# A nanobody against a Ruminococcus conserved domain protein

Our target is a conserved domain protein from Ruminococcus.

Here is its sequence: MLVSTENGTVLIDSFADIEAVIRRSAADGTAEIWLSGDAHYPAIAILLNGDHACVDFFGTDNGNIKMTPGNYPHEIMFRAGGEEWLAPANAVISLDEAVLCAEEFCHSLNLPACVTWQDGV

And here is the starting nanobody, numbered sequentially along the chain: AVQLQASGGGFVQPGGSLRLSCAASGFTSDHGAVGWFRQAPGKEREFVSSITFDFGATFYADSVKGRFTISRDNSKNTVYLQMNSLRAEDTATYYCAKVVHYFIPANAKYWGQGTQVTVSS

Backbone model:
């Protein structure tokens, strides 16, 4: 699995090591992590801020851009593409849910089933 | 500072072609994309196409898929939009911007000046 962070892209084959990267990055504050196979897409982008996350799924060819659903009571700030992005409450999930999404994606290279996704806005 | 500048617009007959250029500089992250957006009179800006910084993945709105091609000159930090088989509904001011999350105008920053594309008999 290709794992892209602000420090570059590395190949990581163990999900335990990928999970450790995700959880360490979340503990440090805001982070943006991309996971993909050998092809550029499909991919997921994992936006992290502490115990909160927003996960985006990008299918092939501008197809299925999906965002995690949420019912969090407030907006959460993330960093995306080197910029601040104030995510709407309906896009925020927990760090644990984001890790589950990452695990399913690493296994299937498809849209994870762990959450009910919404269309990207 | 991040700067984007669109150019290459003009007048063209239906079925004609144009190539737009976006000079992009000052980016500090490998995440994100350069996006092309357009705005027709009386309408909101809409997504046209994007290309990612990291892998050069491309995305297209359904209305332009198969007719427009986005590409990038890595040595010059220039993004191109090749527009073929132009139609009257493609008439708009075209903008390029840095996309930070999802390919919608609300999530785009550093809007350059637009370039006018007019498709008319």
């Amino acid at each position: 699995m290709l794992v892209s962070t602000e420090n570059g892209t590395v190949l990581i084959d163990s999900f335990a090591d990928i999970e450790a990267v995700i959880r360490r990055s979340a503990a440090d504050g805001t982070a943006e992590i991309w996971l993909s196979g050998d092809a550029h897409y499909p991919a997921i982008a994992i936006l992290l801020n502490g115990d909160h996350a927003c996960v985006d799924f990008f299918g092939t060819d501008n197809g299925n851009i999906k965002m995690t659903p949420g019912n969090y009571p407030h907006e959460i700030m993330f960093r995306a593409g080197g910029e601040e992005w104030l995510a709407p409450a309906n896009a925020v999930i927990s760090l644990d849910e984001a890790v589950l999404c990452a695990e399913e994606f690493c296994h299937s290279l498809n849209l994870p089933a762990c959450v009910t996704w919404q269309d990207g806005v | 500072a991040v700067q984007l500048q669109a150019s290459g617009g003009g007048f063209v007959q239906p079925g004609g072609s144009l190539r737009l250029s976006c000079a992009a500089s000052g980016f500090t992250s490998d995440h994100g994309a350069v996006g092309w957006f357009r705005q027709a009179p009386g309408k909101e800006r809409e997504f046209v196409s994007s290309i990612t910084f990291d892998f050069g993945a491309t995305f297209y709105a359904d209305s332009v898929k198969g007719r427009f091609t986005i590409s990038r000159d890595n040595s010059k930090n220039t993004v191109y939009l090749q527009m073929n088989s132009l139609r009257a509904e493609d008439t708009a001011t075209y903008y390029c911007a840095k996309v930070v999350h999802y390919f919608i105008p609300a999530n785009a920053k550093y809007w350059g000046q637009g370039t006018q594309v007019t498709v008319s008999s």

Every structure and outcome we will discuss comes from computation, and none from experiment.

## Positions in CDR3 and CDR2

We begin with V100Y in the binder's CDR3, and scoring this swap suggests poorer binding than the parent, meaning our best design so far. Neither version settles into a reliable pose, so we have no contacts to explain why. We keep the valine.

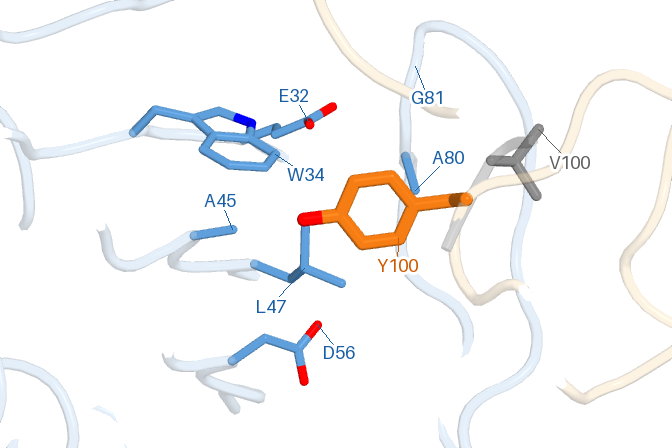
V100Y, with the old side chain in gray, the new one in orange, and target residues including E32, W34 and D56 in blue. Each close-up shows one of several predicted models, with close polar atoms joined by dashes; some don't hold up in repeat predictions, and the text doesn't count them.

With F59L in place in CDR2, the binder is predicted to match the parent. The leucine rests against target G63 and I65, but the parent's placement is too uncertain for a comparison of contacts. F59 stays.

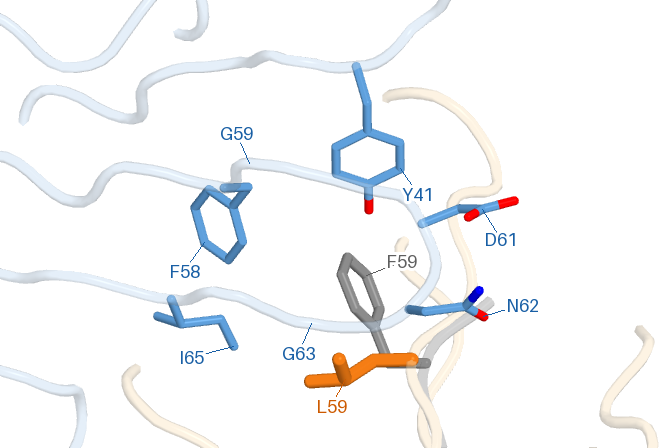
F59L, shown with target residues including Y41, G63 and I65.

Next door, T58A is modelled as an affinity-neutral change. It removes a hydroxyl and a methyl group, though without a trustworthy pose for either design we cannot say what they touch. We retain threonine.

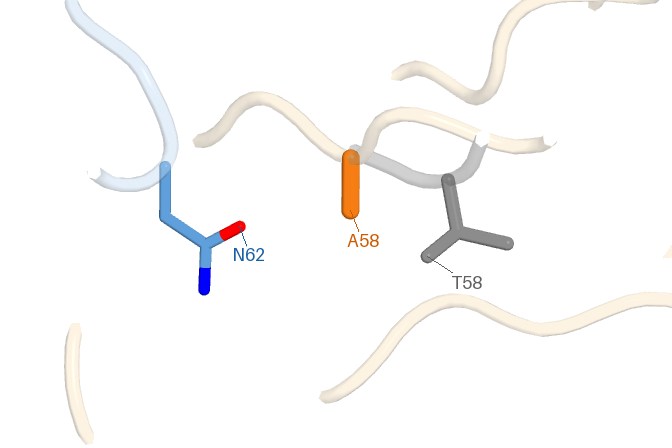
T58A, shown with target N62.

Back in CDR3, the I104T variant is expected to bind about as tightly as the parent. Threonine is smaller and more polar than isoleucine, but neither complex is defined well enough to interpret, and we leave this swap behind.

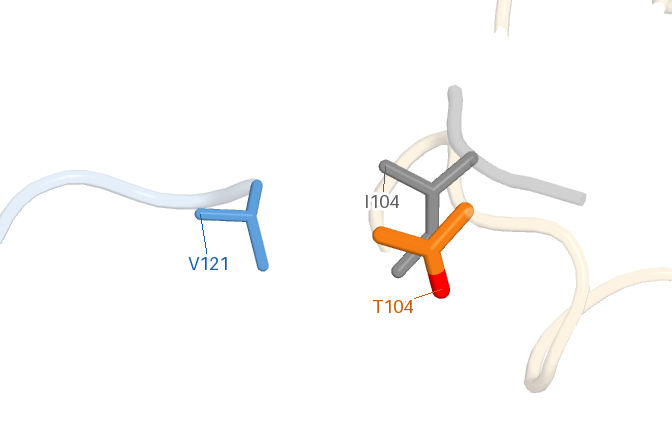
I104T, shown with target V121.

After I104R, computed affinity holds as well. Even a long, positively charged side chain makes little difference here, and the pose remains unresolved. The parent is unchanged.

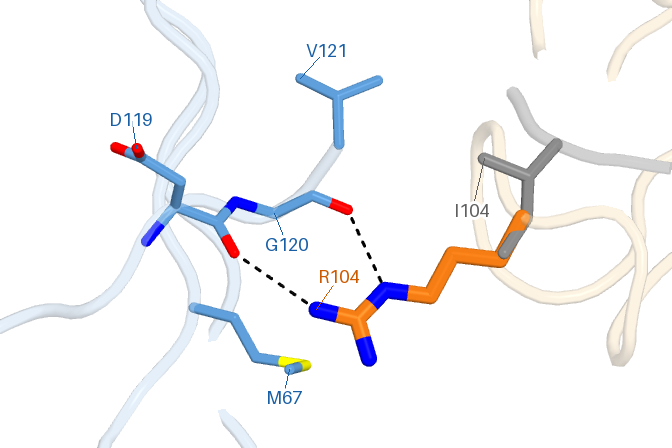
I104R, shown with target M67, D119, G120 and V121.

Scoring I104F suggests better binding to the target. Where isoleucine gives no dependable pose, we now have one, with phenylalanine lying against target M67, W85 and P88. An aromatic ring plausibly suits this nonpolar patch better than the other side chains we have tried. I104F is carried forward.

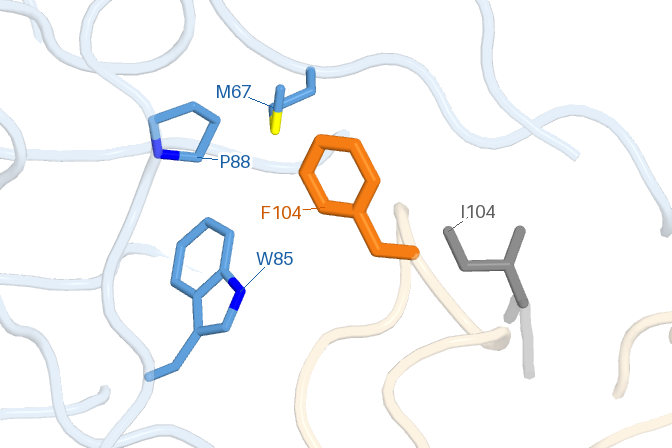
I104F with target M67, W85 and P88, the old binder overlaid on the new pose.

## Positions in CDR2 and CDR1

With F55L in CDR2, the binder is predicted to underperform its new parent. The phenylalanine touches target W34, whereas the leucine variant cannot be placed with confidence. Leucine is hydrophobic too, so ring shape or size may matter. We keep F55.

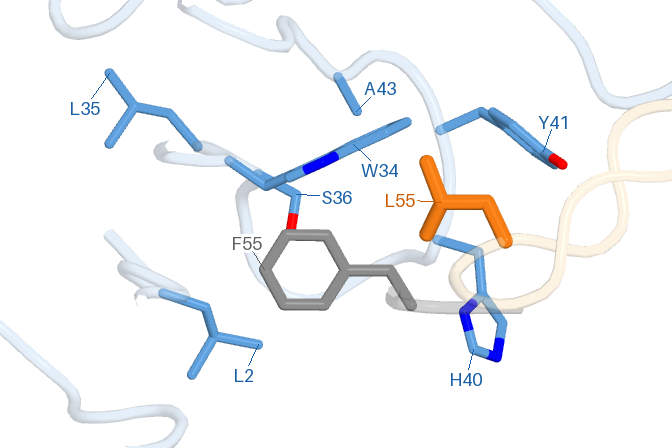
F55L, shown with target residues including L2, W34 and H40.

At the same position, F55T is an affinity-reducing change in the model. Again the pose becomes uncertain. A small polar residue is probably a poor substitute for a ring beside target W34, and the parent stands.

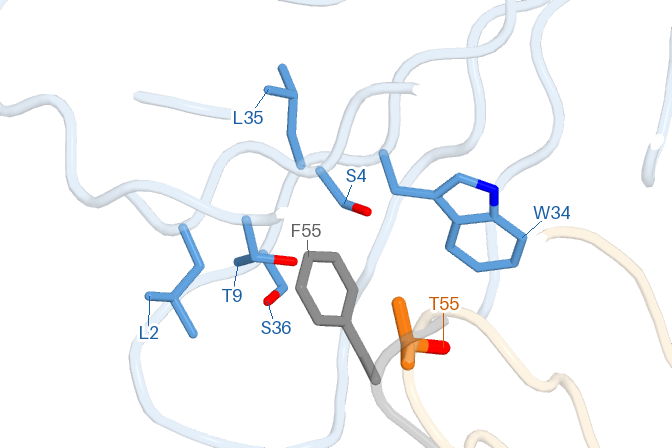
F55T overlaid on the earlier design's pose, with target residues including L2, S4 and W34.

In CDR1, the S29R variant is expected to bind less tightly than the parent. Serine only grazes target G81 and G82. Arginine may be too bulky there, but with no reliable pose for the variant, that is a guess. Serine stays.

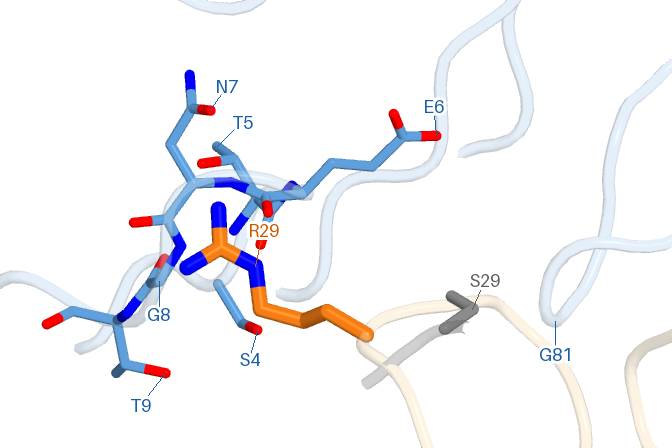
S29R overlaid on the earlier design's pose, with target residues including E6, N7 and G81.

As a result of A57I in CDR2, predicted affinity increases greatly. Alanine reaches only target Y41, while isoleucine nestles against target H40, Y41 and F58. The larger hydrophobic side chain seems to fill space along these rings.

Its neighbours respond too: binder D54 gains a hydrogen bond to target S4, and binder F55 reaches target A39, although binder F47 loses touch with target V121. A57I joins the parent.

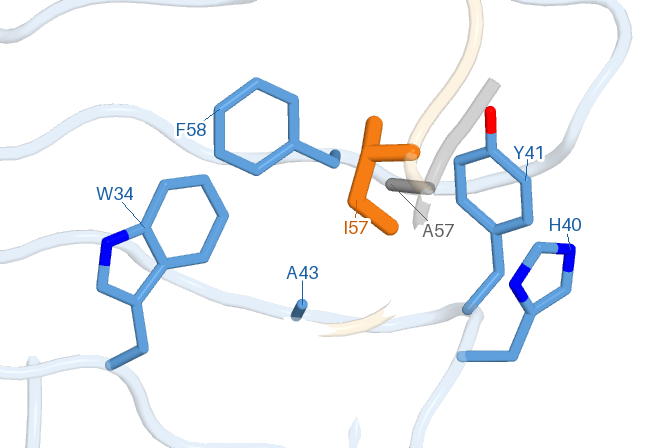
A57I, shown with target residues including H40, Y41 and F58.

Scoring T52Q, also in CDR2, suggests poorer binding. Both side chains touch target W34, so the local contact does not explain it. Elsewhere, the backbone of binder Y60 gains a hydrogen bond to target N62, and binder Y102 loses its bond to target E32. The longer glutamine may disturb the fit, and we keep threonine.

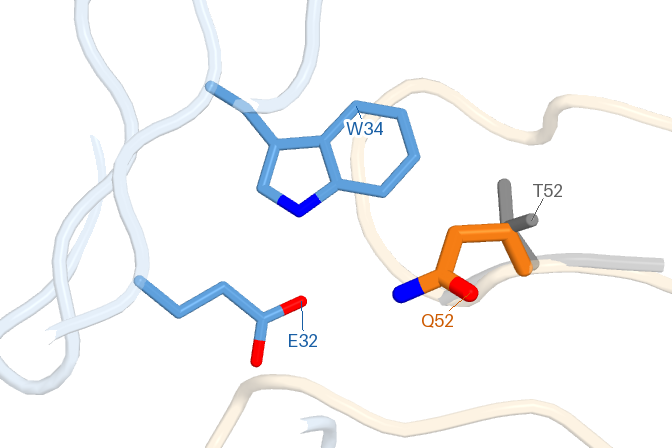
T52Q, shown with target E32 and W34.

## The phenylalanines at binder positions 55 and 104

With F55G in place, the binder falls far below the parent in predicted binding. By now F55 lies against target L2, S4, W34, L35, S36, A39 and H40, and its backbone hydrogen-bonds to that histidine. Glycine keeps no lasting contact, and binder H31 shifts its interactions from target T5, E6 and E32 toward S4 and W34. Emptying such a broad site, and perhaps loosening the loop, is the likely cost. F55 remains.

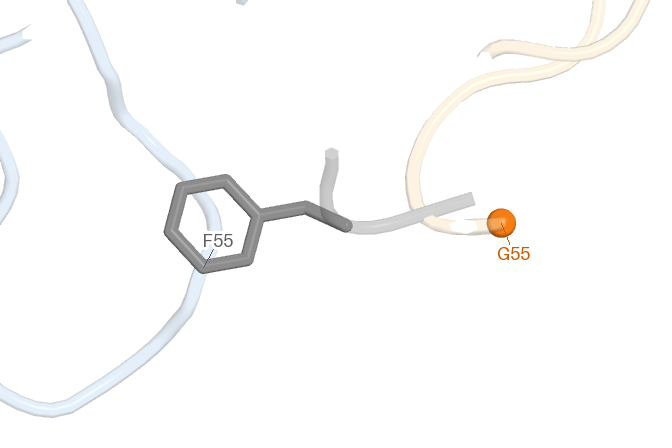
F55G, with the old binder overlaid on the new pose and no target residue near enough to draw.

In CDR3, F104T is computed to be affinity-neutral. Threonine gives up the ring's contacts with target M67, W85 and P88. Binder F103 also leaves target Q118 and D119, and binder Y102 loses its hydrogen bond to target E32.

Those losses do not explain an unchanged outcome. Perhaps the ring that helped earlier matters less once binder I57 is present. With no gain from the swap, we keep F104.

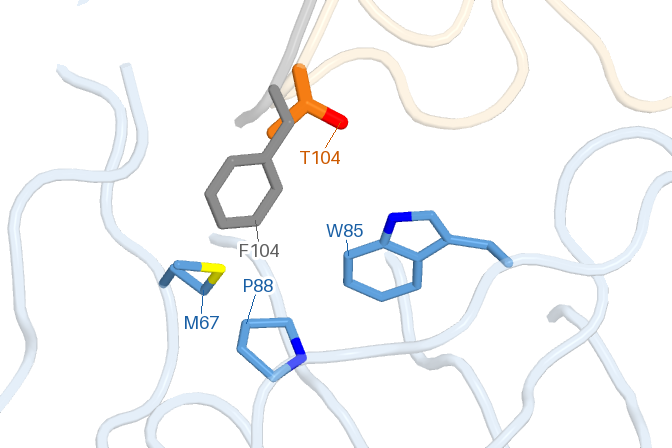
F104T, shown with target M67, W85 and P88.

The F55Y variant is predicted to bind far less tightly than the parent. We have added just a hydroxyl, yet of the ring's packing partners only target W34 and H40 remain. Binder I57 picks up target W34 as binder T52 loses it, and binder H31 loses its hydrogen bond to the target's E6 backbone.

Binder D54 does move away from the like charge of target E32, evidently without compensating. The site seems to fit phenylalanine closely, with little room for a polar tip, so F55 stays.

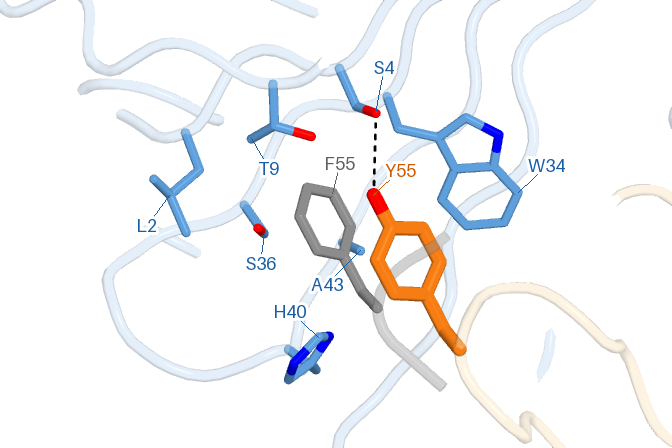
F55Y, shown with target residues including L2, W34, S36 and H40.

## The middle of CDR1

As a result of D30R, modelled affinity increases. Aspartate only brushes target E6, another negative residue. Arginine hydrogen-bonds to target S4 and the backbone of T5, lies against target E6 and G8, and bonds to E6 through its own backbone. Binder H31 also gains contact with target W34. Longer reach and relief of charge repulsion may both help, although no salt bridge appears. We carry D30R forward.

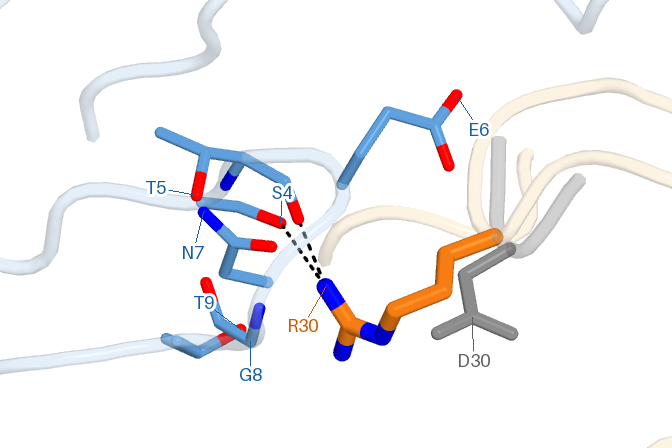
D30R, shown with target residues S4 through T9.

Scoring H31N suggests much poorer binding. Histidine sits among target T5, E6, E32 and W34, hydrogen-bonding to the backbones of both glutamates. Asparagine manages a hydrogen bond to target E6 and contact with E32.

CDR2 rearranges as well: among other shifts, binder F55 trades target L35 and A39 for H40, and binder I57 trades target H40 for W34. Histidine apparently combines ring packing and bonding geometry in a way the amide cannot, so we retain it.

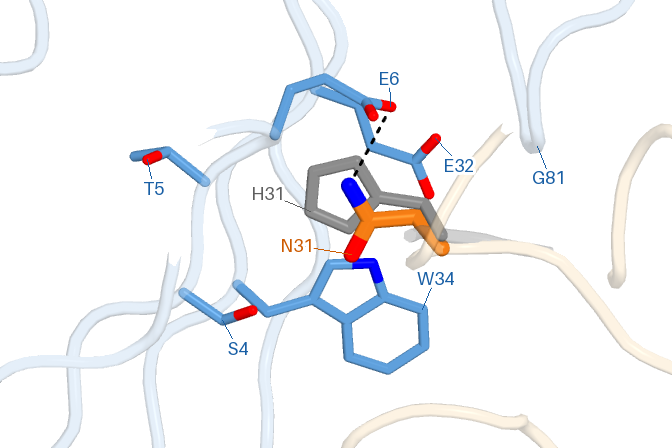
H31N, shown with target residues including T5, E6, E32 and W34.

## The tyrosines of CDR3

With Y102F in place, the binder is expected to match the parent. Tyrosine touches target E32, W34 and F58 and hydrogen-bonds to the glutamate. Phenylalanine loses E32, keeps both aromatic partners and adds target I65. Binder F55, V100 and F104 also gain contacts with target H40, E83 and P88, respectively. The extra packing may offset the missing bond, but Y102 stays in the parent.

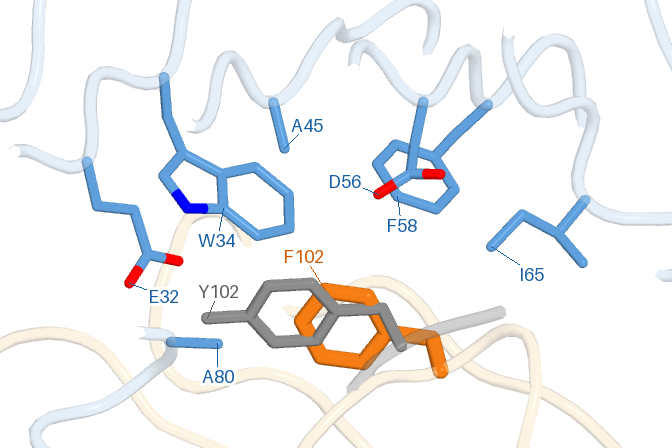
Y102F, shown with target residues including E32, W34, F58 and I65.

For the modelled complex, Y110R is an affinity-reducing change. Tyrosine both leans on target E83 and hydrogen-bonds to it. You might expect arginine to pair with that glutamate, but it makes no stable target contact. Farther off, among other shifts, binder H31 exchanges its bonds to the target's E6 and E32 backbones for one to S4. Opposite charge seems of little use without the geometry to engage it, and we keep Y110.

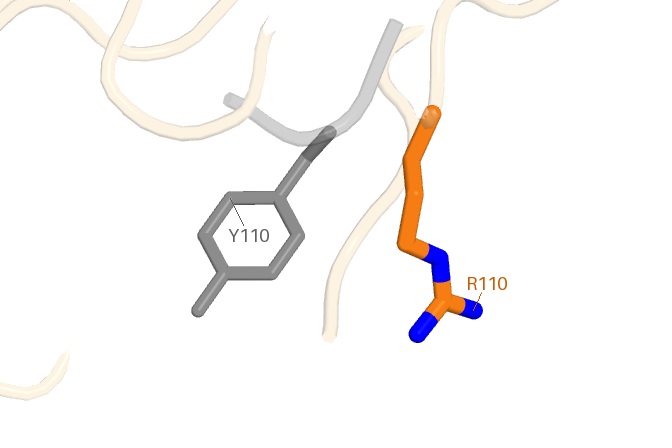
Y110R, with the old binder overlaid on the new pose and no target residue near enough to draw.

## The interface as a whole

The best design of the series carries D30R, A57I and I104F. It has a confidently modelled interface and ranks far above the start in predicted binding.

Here is its sequence: AVQLQASGGGFVQPGGSLRLSCAASGFTSRHGAVGWFRQAPGKEREFVSSITFDFGITFYADSVKGRFTISRDNSKNTVYLQMNSLRAEDTATYYCAKVVHYFFPANAKYWGQGTQVTVSS

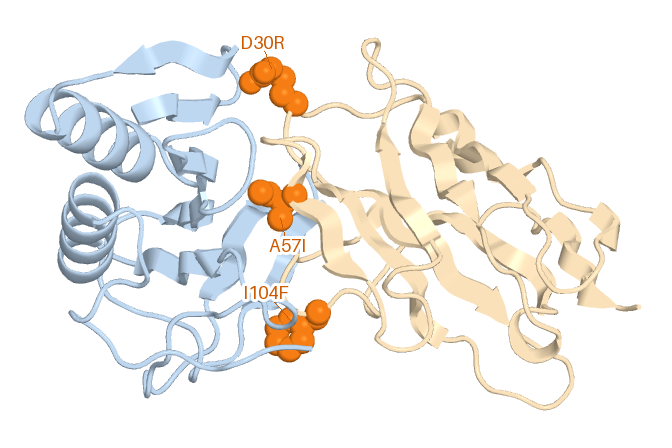
The final complex, with the target in pale blue, the binder in pale orange, and the side chains changed by D30R, A57I and I104F as orange spheres.

So what does this target want? In CDR2, the predictions favor closely fitted hydrophobic side chains: phenylalanine at binder position 55, beside target L2 and W34, and isoleucine at 57, against target H40, Y41 and F58. In CDR1, they favor arginine at 30 and histidine at 31, both able to hydrogen-bond to the target's backbone.

In CDR3, they favor tyrosine at 110 facing target E83, which also forms salt bridges with binder K98 and K109. Binder position 102 accepts either aromatic residue tried, while phenylalanine at 104 helps in the starting design but appears replaceable by threonine later.

The predictions argue against shrinking binder F55 or giving it a hydroxyl, replacing H31 with asparagine, and the bulkier swaps T52Q and V100Y. They also caution against adding arginine simply because the target is acidic: it is favored at binder position 30, where it makes specific hydrogen bonds, and disfavored at 29 and 110.